Fitting an antibody to a bacterial DUF3892 protein

A tryptophan set in a helix, next to a phenylalanine, is the most distinctive residue of this site on a bacterial DUF3892 domain-containing protein. The binder is an antibody Fv, numbered sequentially along each chain. Every structure and binding outcome here is computed, and none has been measured.

Target sequence: MAIRITCISKDNGYHENPNLAITHLGWINEETKESGKSTRLEIYFWIKNKNGYAYVTDVYGNRVKVITAETAHGTQYLKTEADNTVRNNLLSLPECK

Starting design: VH: EVQLVQSGAEVKKPGESLKISCKGSGYTVTNLSVGWVRQMPGKGLEWMGMIFTALDYEYYSEKFKVQVTISADKSISTAYLQWSSLKASDTAMYYCARRSDSRTAAFAYWGQGTLVTVSS VL: DIVMTQTPLSLSVTPGQPASISCRSSQSLLEYGGYNGLHWYLQKPGQSPQLLIYEASHRASGVPDRFSGSGSGTDFTLKISRVEAEDVGVYYCMQTLSEAYTFGQGTKVEIK

The two are predicted to dock like this:
Amino acid sequence: MAIRITCISKDNGYHENPNLAITHLGWINEETKESGKSTRLEIYFWIKNKNGYAYVTDVYGNRVKVITAETAHGTQYLKTEADNTVRNNLLSLPECK
Amino acid sequence: EVQLVQSGAEVKKPGESLKISCKGSGYTVTNLSVGWVRQMPGKGLEWMGMIFTALDYEYYSEKFKVQVTISADKSISTAYLQWSSLKASDTAMYYCARRSDSRTAAFAYWGQGTLVTVSS
Amino acid sequence: DIVMTQTPLSLSVTPGQPASISCRSSQSLLEYGGYNGLHWYLQKPGQSPQLLIYEASHRASGVPDRFSGSGSGTDFTLKISRVEAEDVGVYYCMQTLSEAYTFGQGTKVEIK
Repeated sequence: MAIRITCISKDNGYHENPNLAITHLGWINEETKESGKSTRLEIYFWIKNKNGYAYVTDVYGNRVKVITAETAHGTQYLKTEADNTVRNNLLSLPECK
Repeated sequence: EVQLVQSGAEVKKPGESLKISCKGSGYTVTNLSVGWVRQMPGKGLEWMGMIFTALDYEYYSEKFKVQVTISADKSISTAYLQWSSLKASDTAMYYCARRSDSRTAAFAYWGQGTLVTVSS
Repeated sequence: DIVMTQTPLSLSVTPGQPASISCRSSQSLLEYGGYNGLHWYLQKPGQSPQLLIYEASHRASGVPDRFSGSGSGTDFTLKISRVEAEDVGVYYCMQTLSEAYTFGQGTKVEIK
């Protein structure tokens, strides 16, 4: 199962790592057209424990993989893989409605 | 209003199979994330596991991992808890519970419980 | 698994008096951003559990303001400012910081 992340929801807190502001992610399975909205931890454990495949589409139409990460304090979050820039493809997504 | 309605009480013998259900209604979120909680007679609450129906992903407490199967049918907004071979020690009240559509992992909505009695 | 320890395990209270229940975790429940993965439930006699407090200090919808939660990290407290007859039952804390959620043992609250 592969899902494309389409939107994010954020809290209003200050975060040195801005990915930690993400509380929920909206997504679509492009093969089935099923869509949903899931918490950060639901997607984190789905990727980590079930080898779930999630991606965002960059401005050129390329898939950028979403991966799991932890802070030094153990906070579990999501980020995009192999980013050669400081741009955060998850944080560029629109707010979920 | 959000409601979780569980299947009725069961009286079973050791070695029999069982599948109990938790049907959700009255919510606007297309996803169903359902947890199952056991309460043995006179005892506290134990989290058994959880299913994220939108991702078709379940995970279990280590204690229950091989004892039960958690599943769901999204088309009828129903989650299931299932045993292939019941033991007398499975006698308990079983609750399903759901998070709200807020950011919290807290179980905001609870089913009425299904009493399972397993005796010879 | 994160161990949740409640004290006391039983509490007998005169109506109208305050009550306080402690919950301690074996490791910090503080999430980055200042939220704690700690929640409180009440199970009244013969009923399903109901959510009282989420994220340590936020009252759930419909919960009277005599219930309040406090604490952070490893030490949490549920307070009832004036216990009423309808408040009898078993109170549980629950952590959701880890993948394996765990409950405290429960604190039975009775009226004298």

Each variant is built from and compared with the best design so far, called the working design. At first this is the starting design, which has no reliable predicted position on the target.

What is the expected binding outcome of heavy-chain N31S + light-chain Y35N? Probably diminished binding. Both mutations shorten a side chain in their chain's first binding loop, or CDR, but neither design docks reliably, so contacts offer no explanation.

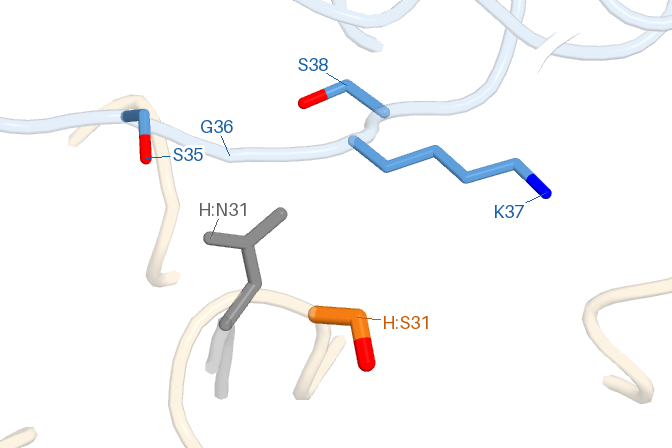
Heavy-chain N31S near target S35, G36 and K37, with the old side chain gray, the new one orange and target residues blue. These views use one predicted model apiece and draw its polar contacts as dashes; the text goes by what most predictions agree on, which may be fewer bonds.

Is predicted binding better after heavy-chain L55N + light-chain Y32H + light-chain E99Y, or not? It is worse. CDR-H2 trades a hydrocarbon for an amide, CDR-L1 gets a smaller ring and CDR-L3 loses a charge. With placement still uncertain, the cause is unknown.

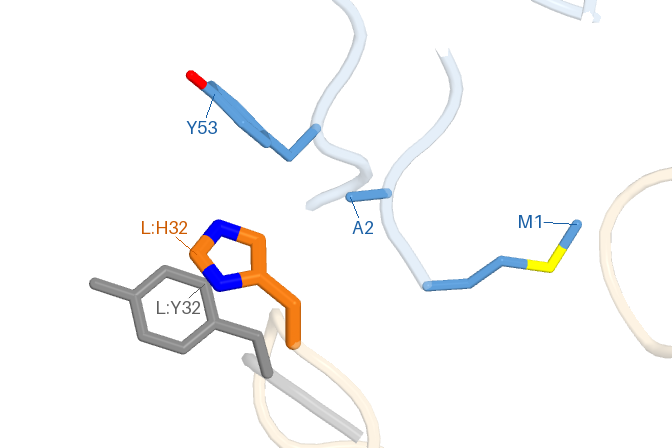
Light-chain Y32H near target M1, A2 and Y53, with the old binder overlaid on the new pose.

Would heavy-chain N31S + heavy-chain R103D + light-chain G37Y strengthen the grip? Yes, predicted binding improves, and this becomes the working design. A definite pose appears, in which heavy-chain D103 in CDR-H3 lies against target H24 and hydrogen-bonds to it. The other two new residues make no consistent contact. A carboxylate suits a histidine's hydrogen-bond donor, although the gain belongs to the three mutations jointly.

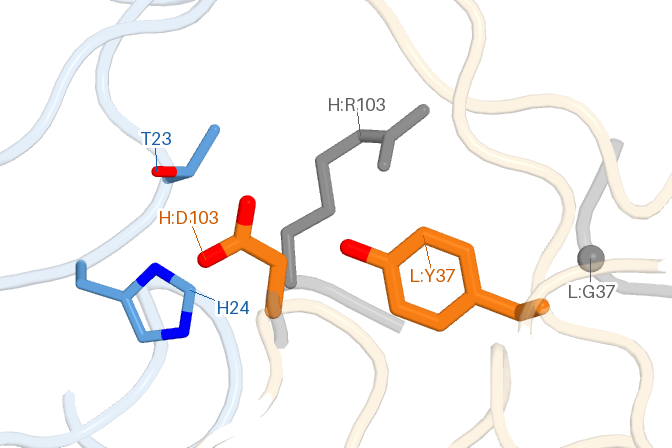
Heavy-chain R103D + light-chain G37Y near target T23 and H24.

What should we expect of heavy-chain L55Y + light-chain E31Q + light-chain G33Y? Probably much weaker binding. In the working design, heavy-chain L55 nestles among target I3, W27 and W46, light-chain E31 forms a salt bridge with target R40, and light-chain G33 grazes target D11, G13 and H15. The variant has no reliable pose, perhaps because it crowds two positions and neutralizes the acid.

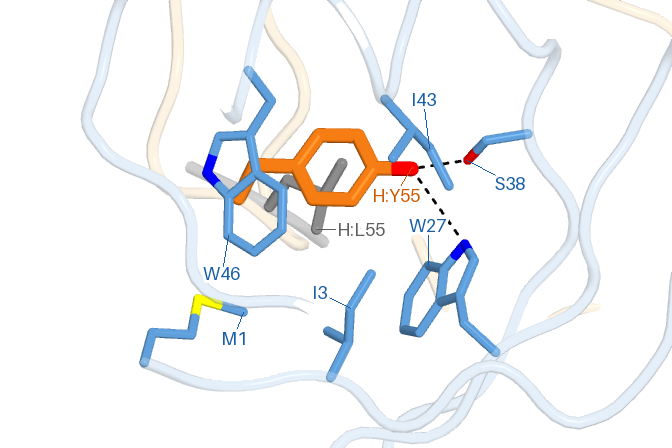
Heavy-chain L55Y near target I3, W27 and W46.

Does heavy-chain A54K + light-chain E31D make binding better? No, it is predicted to be worse. Heavy-chain A54 rests on target W27, where a long, charged lysine may fit poorly, and a shorter acid at light-chain 31 may struggle to reach target R40. Both are inferences, since the variant's placement is uncertain.

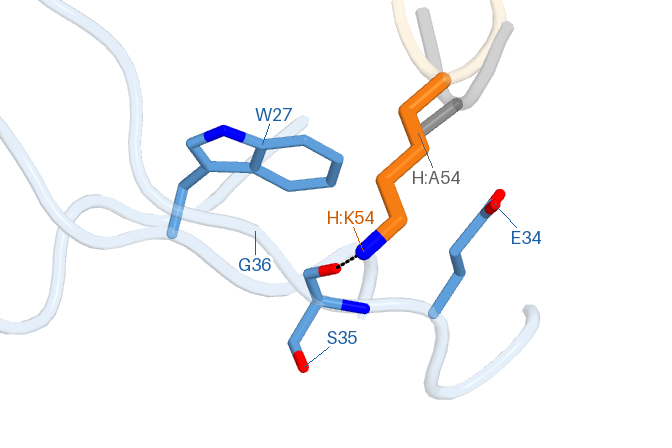
Heavy-chain A54K near target W27, E34 and S35.

Would heavy-chain F52L + light-chain E99D tighten the hold? Yes, modelled binding strengthens, and both mutations are kept. Leucine at heavy-chain 52 sits against target E42, as phenylalanine does. Light-chain D99 retains the contact with target F45 and adds a hydrogen bond to target N49, whose amide may suit the shorter acid's reach. The backbone of heavy-chain D56 also gains a hydrogen bond to target K50.

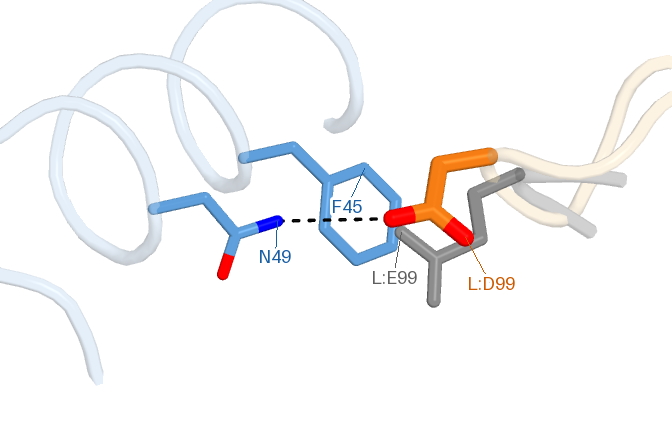
Light-chain E99D near target F45 and N49.

What is the expected outcome of heavy-chain A54L + L55I + R99E? Probably greatly diminished binding. The first two mutations reshape the side chains lying against target W27. The third reverses the charge of an arginine that hydrogen-bonds to the backbone of target K37, and glutamate cannot donate such a bond. No dependable pose remains, and any of the three could be responsible.

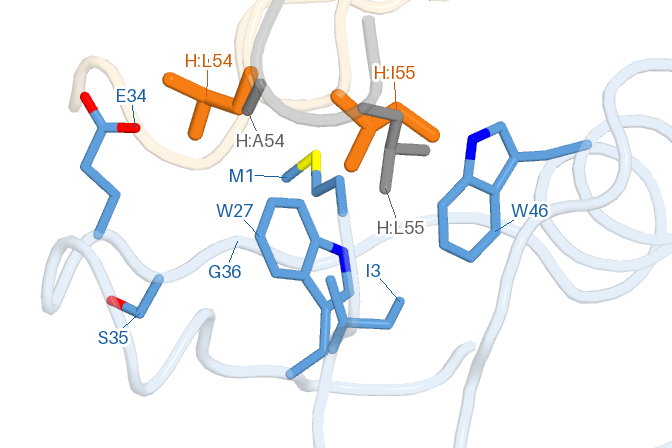
Heavy-chain A54L + L55I near target I3, W27 and W46.

Is binding better after heavy-chain L55D + heavy-chain R99Y + light-chain Y35R, or not? The prediction is far worse. Aspartate brings a charge to the position facing the target's hydrophobic I3, W27 and W46, where burial is likely to be costly. The variant also replaces the arginine bonded to target K37 and a ring resting on target T23, and it no longer docks convincingly.

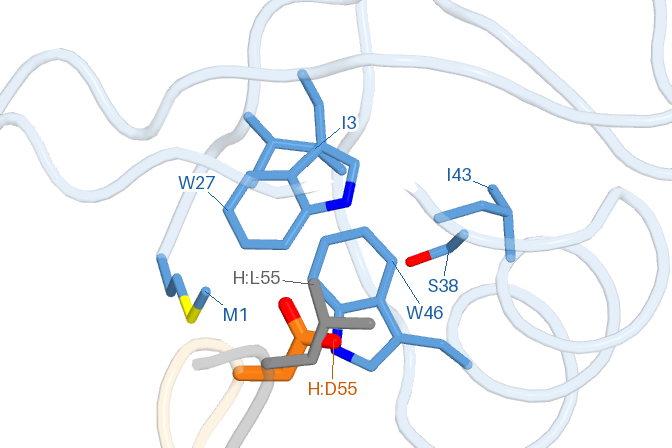
Heavy-chain L55D overlaid on the earlier pose, near target I3, W27 and W46.

Would heavy-chain L52Y + heavy-chain R99Y + light-chain Y32Q strengthen the grip? No, the predicted grip weakens. Light-chain Y32 lies against target L20 and T75, and glutamine offers them less nonpolar surface. The new heavy-chain tyrosines replace residues touching target E42 and K37. Without a trustworthy new pose, these effects remain conjecture.

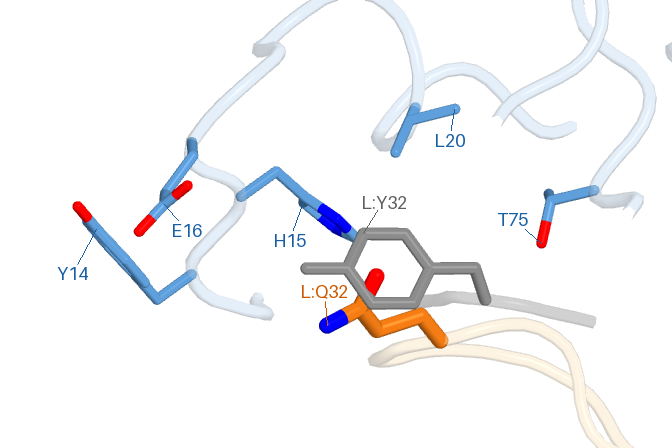
Light-chain Y32Q overlaid on the earlier pose, near target H15, L20 and T75.

What is expected from heavy-chain R99K + light-chain L97F + light-chain Y101F? Probably unchanged binding, so the working design stays. Heavy-chain 99 exchanges its hydrogen bond to the target K37 backbone for a salt bridge with target E42, suggesting that another positive side chain can serve here. Light-chain F97 only brushes target L41, and light-chain 101 has no lasting contact in either form.

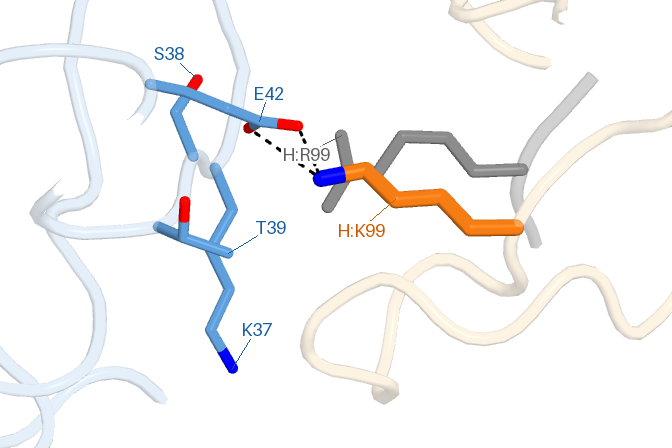
Heavy-chain R99K near target K37 and E42.

Is binding better after heavy-chain D56W + heavy-chain R99H + light-chain Y37L? No, it is modelled as far worse, and the pose becomes uncertain. Histidine, shorter than arginine and mostly neutral, may miss target K37 without pairing well with target E42. Heavy-chain D56 bonds to target K50 through its backbone and light-chain Y37 merely skims target L41, but replacing them could matter too.

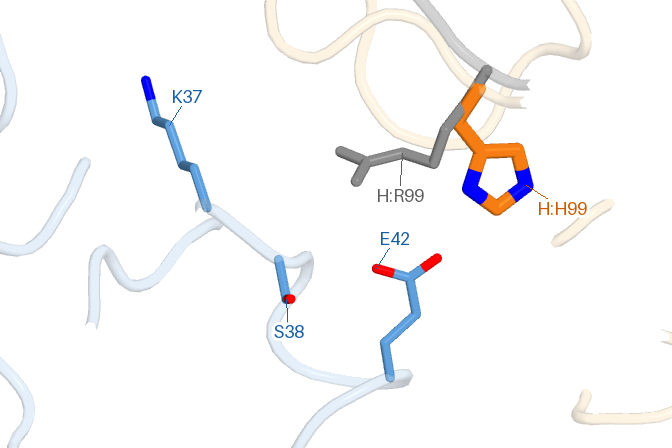
Heavy-chain R99H overlaid on the earlier pose, near target K37, S38 and E42.

Would heavy-chain L55F + D56G + T104S give a firmer hold? No, predicted binding falls sharply, and no clear pose survives. Phenylalanine is hydrophobic but may be the wrong shape for the space beside target W27 and W46. Glycine may loosen the backbone that bonds to target K50, while heavy-chain T104 has no regular contact to lose.

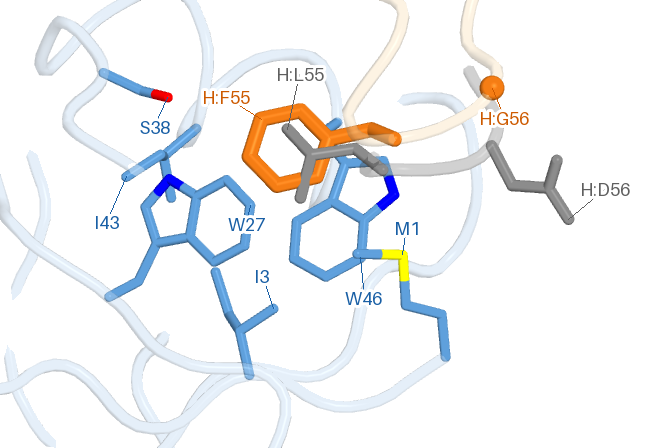
Heavy-chain L55F + D56G near target I3, W27 and W46.

What is the expected outcome of heavy-chain L55R + heavy-chain R99P + light-chain E31Y? Probably much poorer binding. A charge replaces the leucine in the target's tryptophan patch, proline removes the donor to target K37, and tyrosine cannot form the salt bridge with target R40. Any of these might explain why the variant cannot be placed reliably.

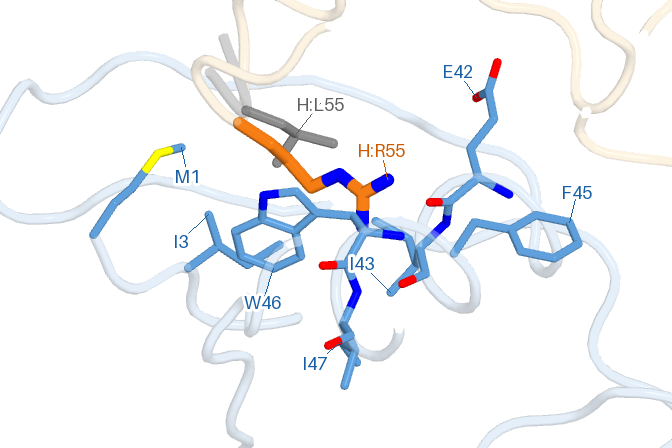
Heavy-chain L55R overlaid on the earlier pose, near target I3, I43 and W46.

Does binding improve with heavy-chain R99L + light-chain Y37Q + light-chain Y101V, or not? It is predicted to be far worse, with no settled pose. Leucine's side chain cannot hydrogen-bond to target K37. The two tyrosines have little or no target contact, though their rings may support the antibody's own loops.

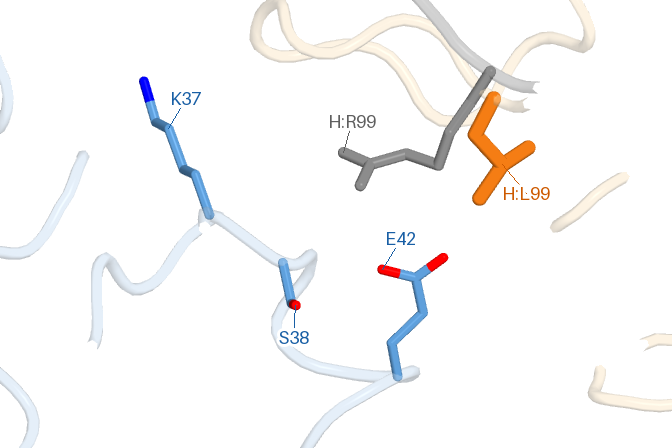
Heavy-chain R99L overlaid on the earlier pose, near target K37, S38 and E42.

Would heavy-chain A54G + heavy-chain A105D + light-chain S98D strengthen the grip? Yes, the predicted gain is large, and this becomes the working design. Heavy-chain 105 goes from grazing target E42 to hydrogen-bonding with target H24, again matching an acid to that histidine. Heavy-chain G54 touches target W27 more lightly than alanine does, and light-chain D98 just reaches target L41.

The pose also shifts, possibly helped by the missing methyl group. Heavy-chain S31 now meets target W27 and bonds backbone to backbone with target S35. Heavy-chain D56 comes against target M1, while it and heavy-chain E58 lose their bonds to target K50. No single mutation can take the credit.

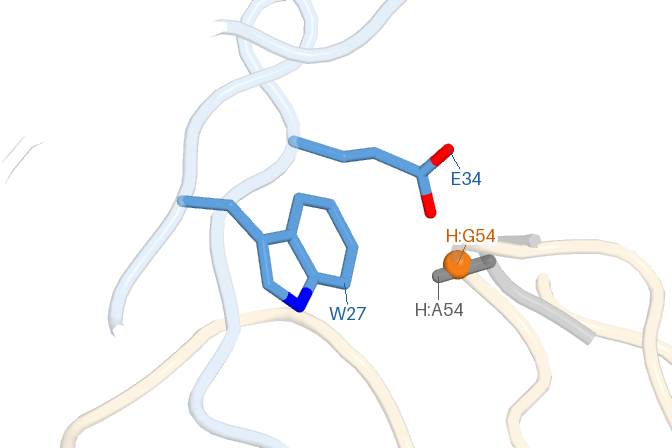
Heavy-chain A54G near target W27 and E34.

What should we expect of heavy-chain T53P + light-chain G34S + light-chain N36S? Probably improved binding, and all three are carried forward. Light-chain S34 adds a hydroxyl and turns a glancing contact into a hydrogen bond with the backbone of target N12. The other two positions make no consistent contact, so any effect may come through loop shape. The gain comes despite heavy-chain T30 and S31 losing their bonds to target S35.

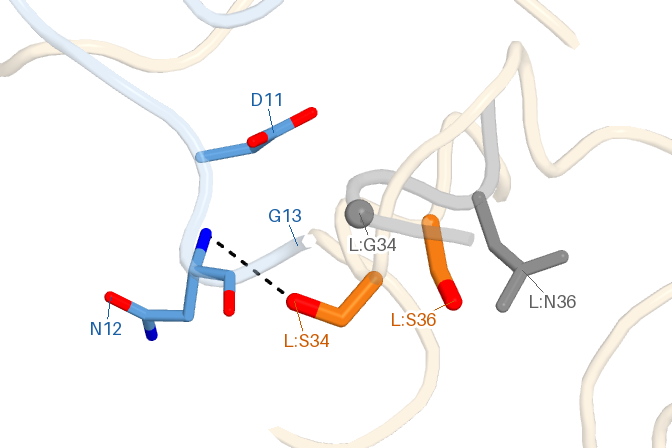
Light-chain G34S + N36S near target D11, N12 and G13.

Is binding better after heavy-chain Y59K + R99I + T104Y? No, the prediction is worse. In the working design, target E42 takes a hydrogen bond from heavy-chain Y59 and, by now, a salt bridge from heavy-chain R99. Both disappear, while the new tyrosine only grazes target H24, as threonine does. Heavy-chain D103 also loses its bonds to target S9 and K37. New light-chain contacts with target R40, L41 and F45 apparently fail to compensate.

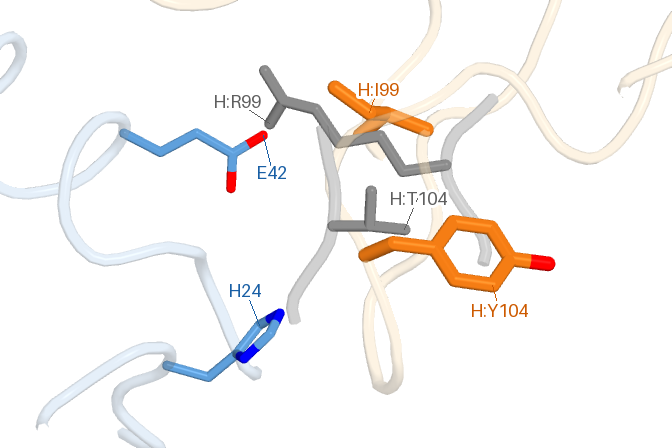
Heavy-chain R99I + T104Y near target H24 and E42, with the old binder overlaid on the new pose.

Would light-chain Y35N + T96V tighten the hold? Yes, computed binding strengthens, and both are kept. Light-chain N35 still meets target T23 but gives up the tyrosine's contacts with target D11 and H24. Light-chain 96 has no regular contact before or after, and light-chain E31 loses its salt bridge with target R40. Meanwhile, heavy-chain S31 regains its bond to target S35 and touches target E34, and heavy-chain D103 settles against target H24. The benefit may therefore be indirect. Y35N also appears in the first variant, which fares worse, so its companions or the pose seem to matter.

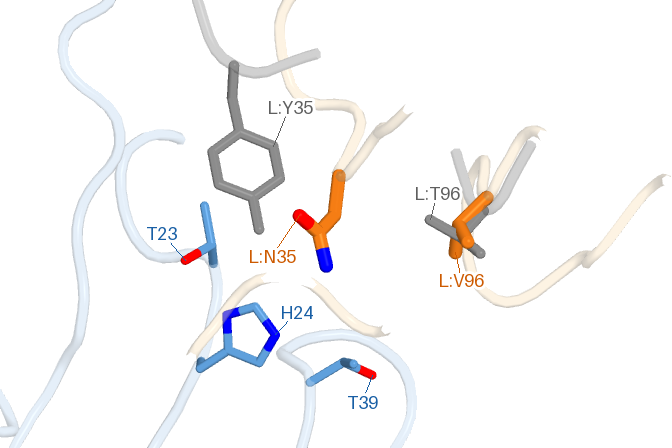
Light-chain Y35N + T96V near target T23, H24 and T39, with the old binder overlaid on the new pose.

This variant is the best overall, with a confidently modelled interface and far better predicted binding than the start.

Final design: VH: EVQLVQSGAEVKKPGESLKISCKGSGYTVTSLSVGWVRQMPGKGLEWMGMILPGLDYEYYSEKFKVQVTISADKSISTAYLQWSSLKASDTAMYYCARRSDSDTDAFAYWGQGTLVTVSS VL: DIVMTQTPLSLSVTPGQPASISCRSSQSLLEYGSNSYLHWYLQKPGQSPQLLIYEASHRASGVPDRFSGSGSGTDFTLKISRVEAEDVGVYYCMQVLDDAYTFGQGTKVEIK

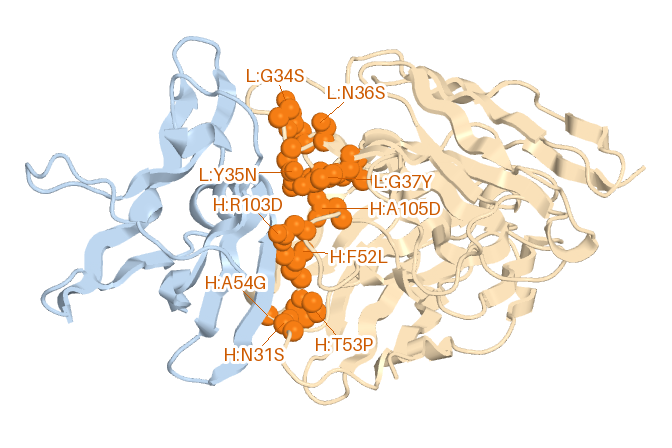
The final complex, with the target pale blue, the binder pale orange and side chains that differ from the start as orange spheres.

The predictions favor a binder led by its heavy chain. In CDR-H2, they favor leucine at heavy-chain 55 against target I3, W27 and W46, a small neighbor at 54, and the aromatic Y57 along the target helix at F45 and W46. Around that patch they favor polar partners: heavy-chain Y59 and a positive residue at 99 for target E42, and aspartates at heavy-chain 103 and 105 for target H24, with D103 also reaching target S9 and K37. Heavy-chain S31 pairs with the target strand at S35, and heavy-chain E58 and K74 form salt bridges with target K50 and E34, respectively. Small or polar residues at light-chain 33 to 35 and aspartates at light-chain 98 and 99 complete the favored set.

The predictions argue against bulk at heavy-chain 54, charge or altered shape at heavy-chain 55, and loss of the positive charge at heavy-chain 99. Each of these changes comes only alongside other mutations, so the warnings rest on recurring patterns.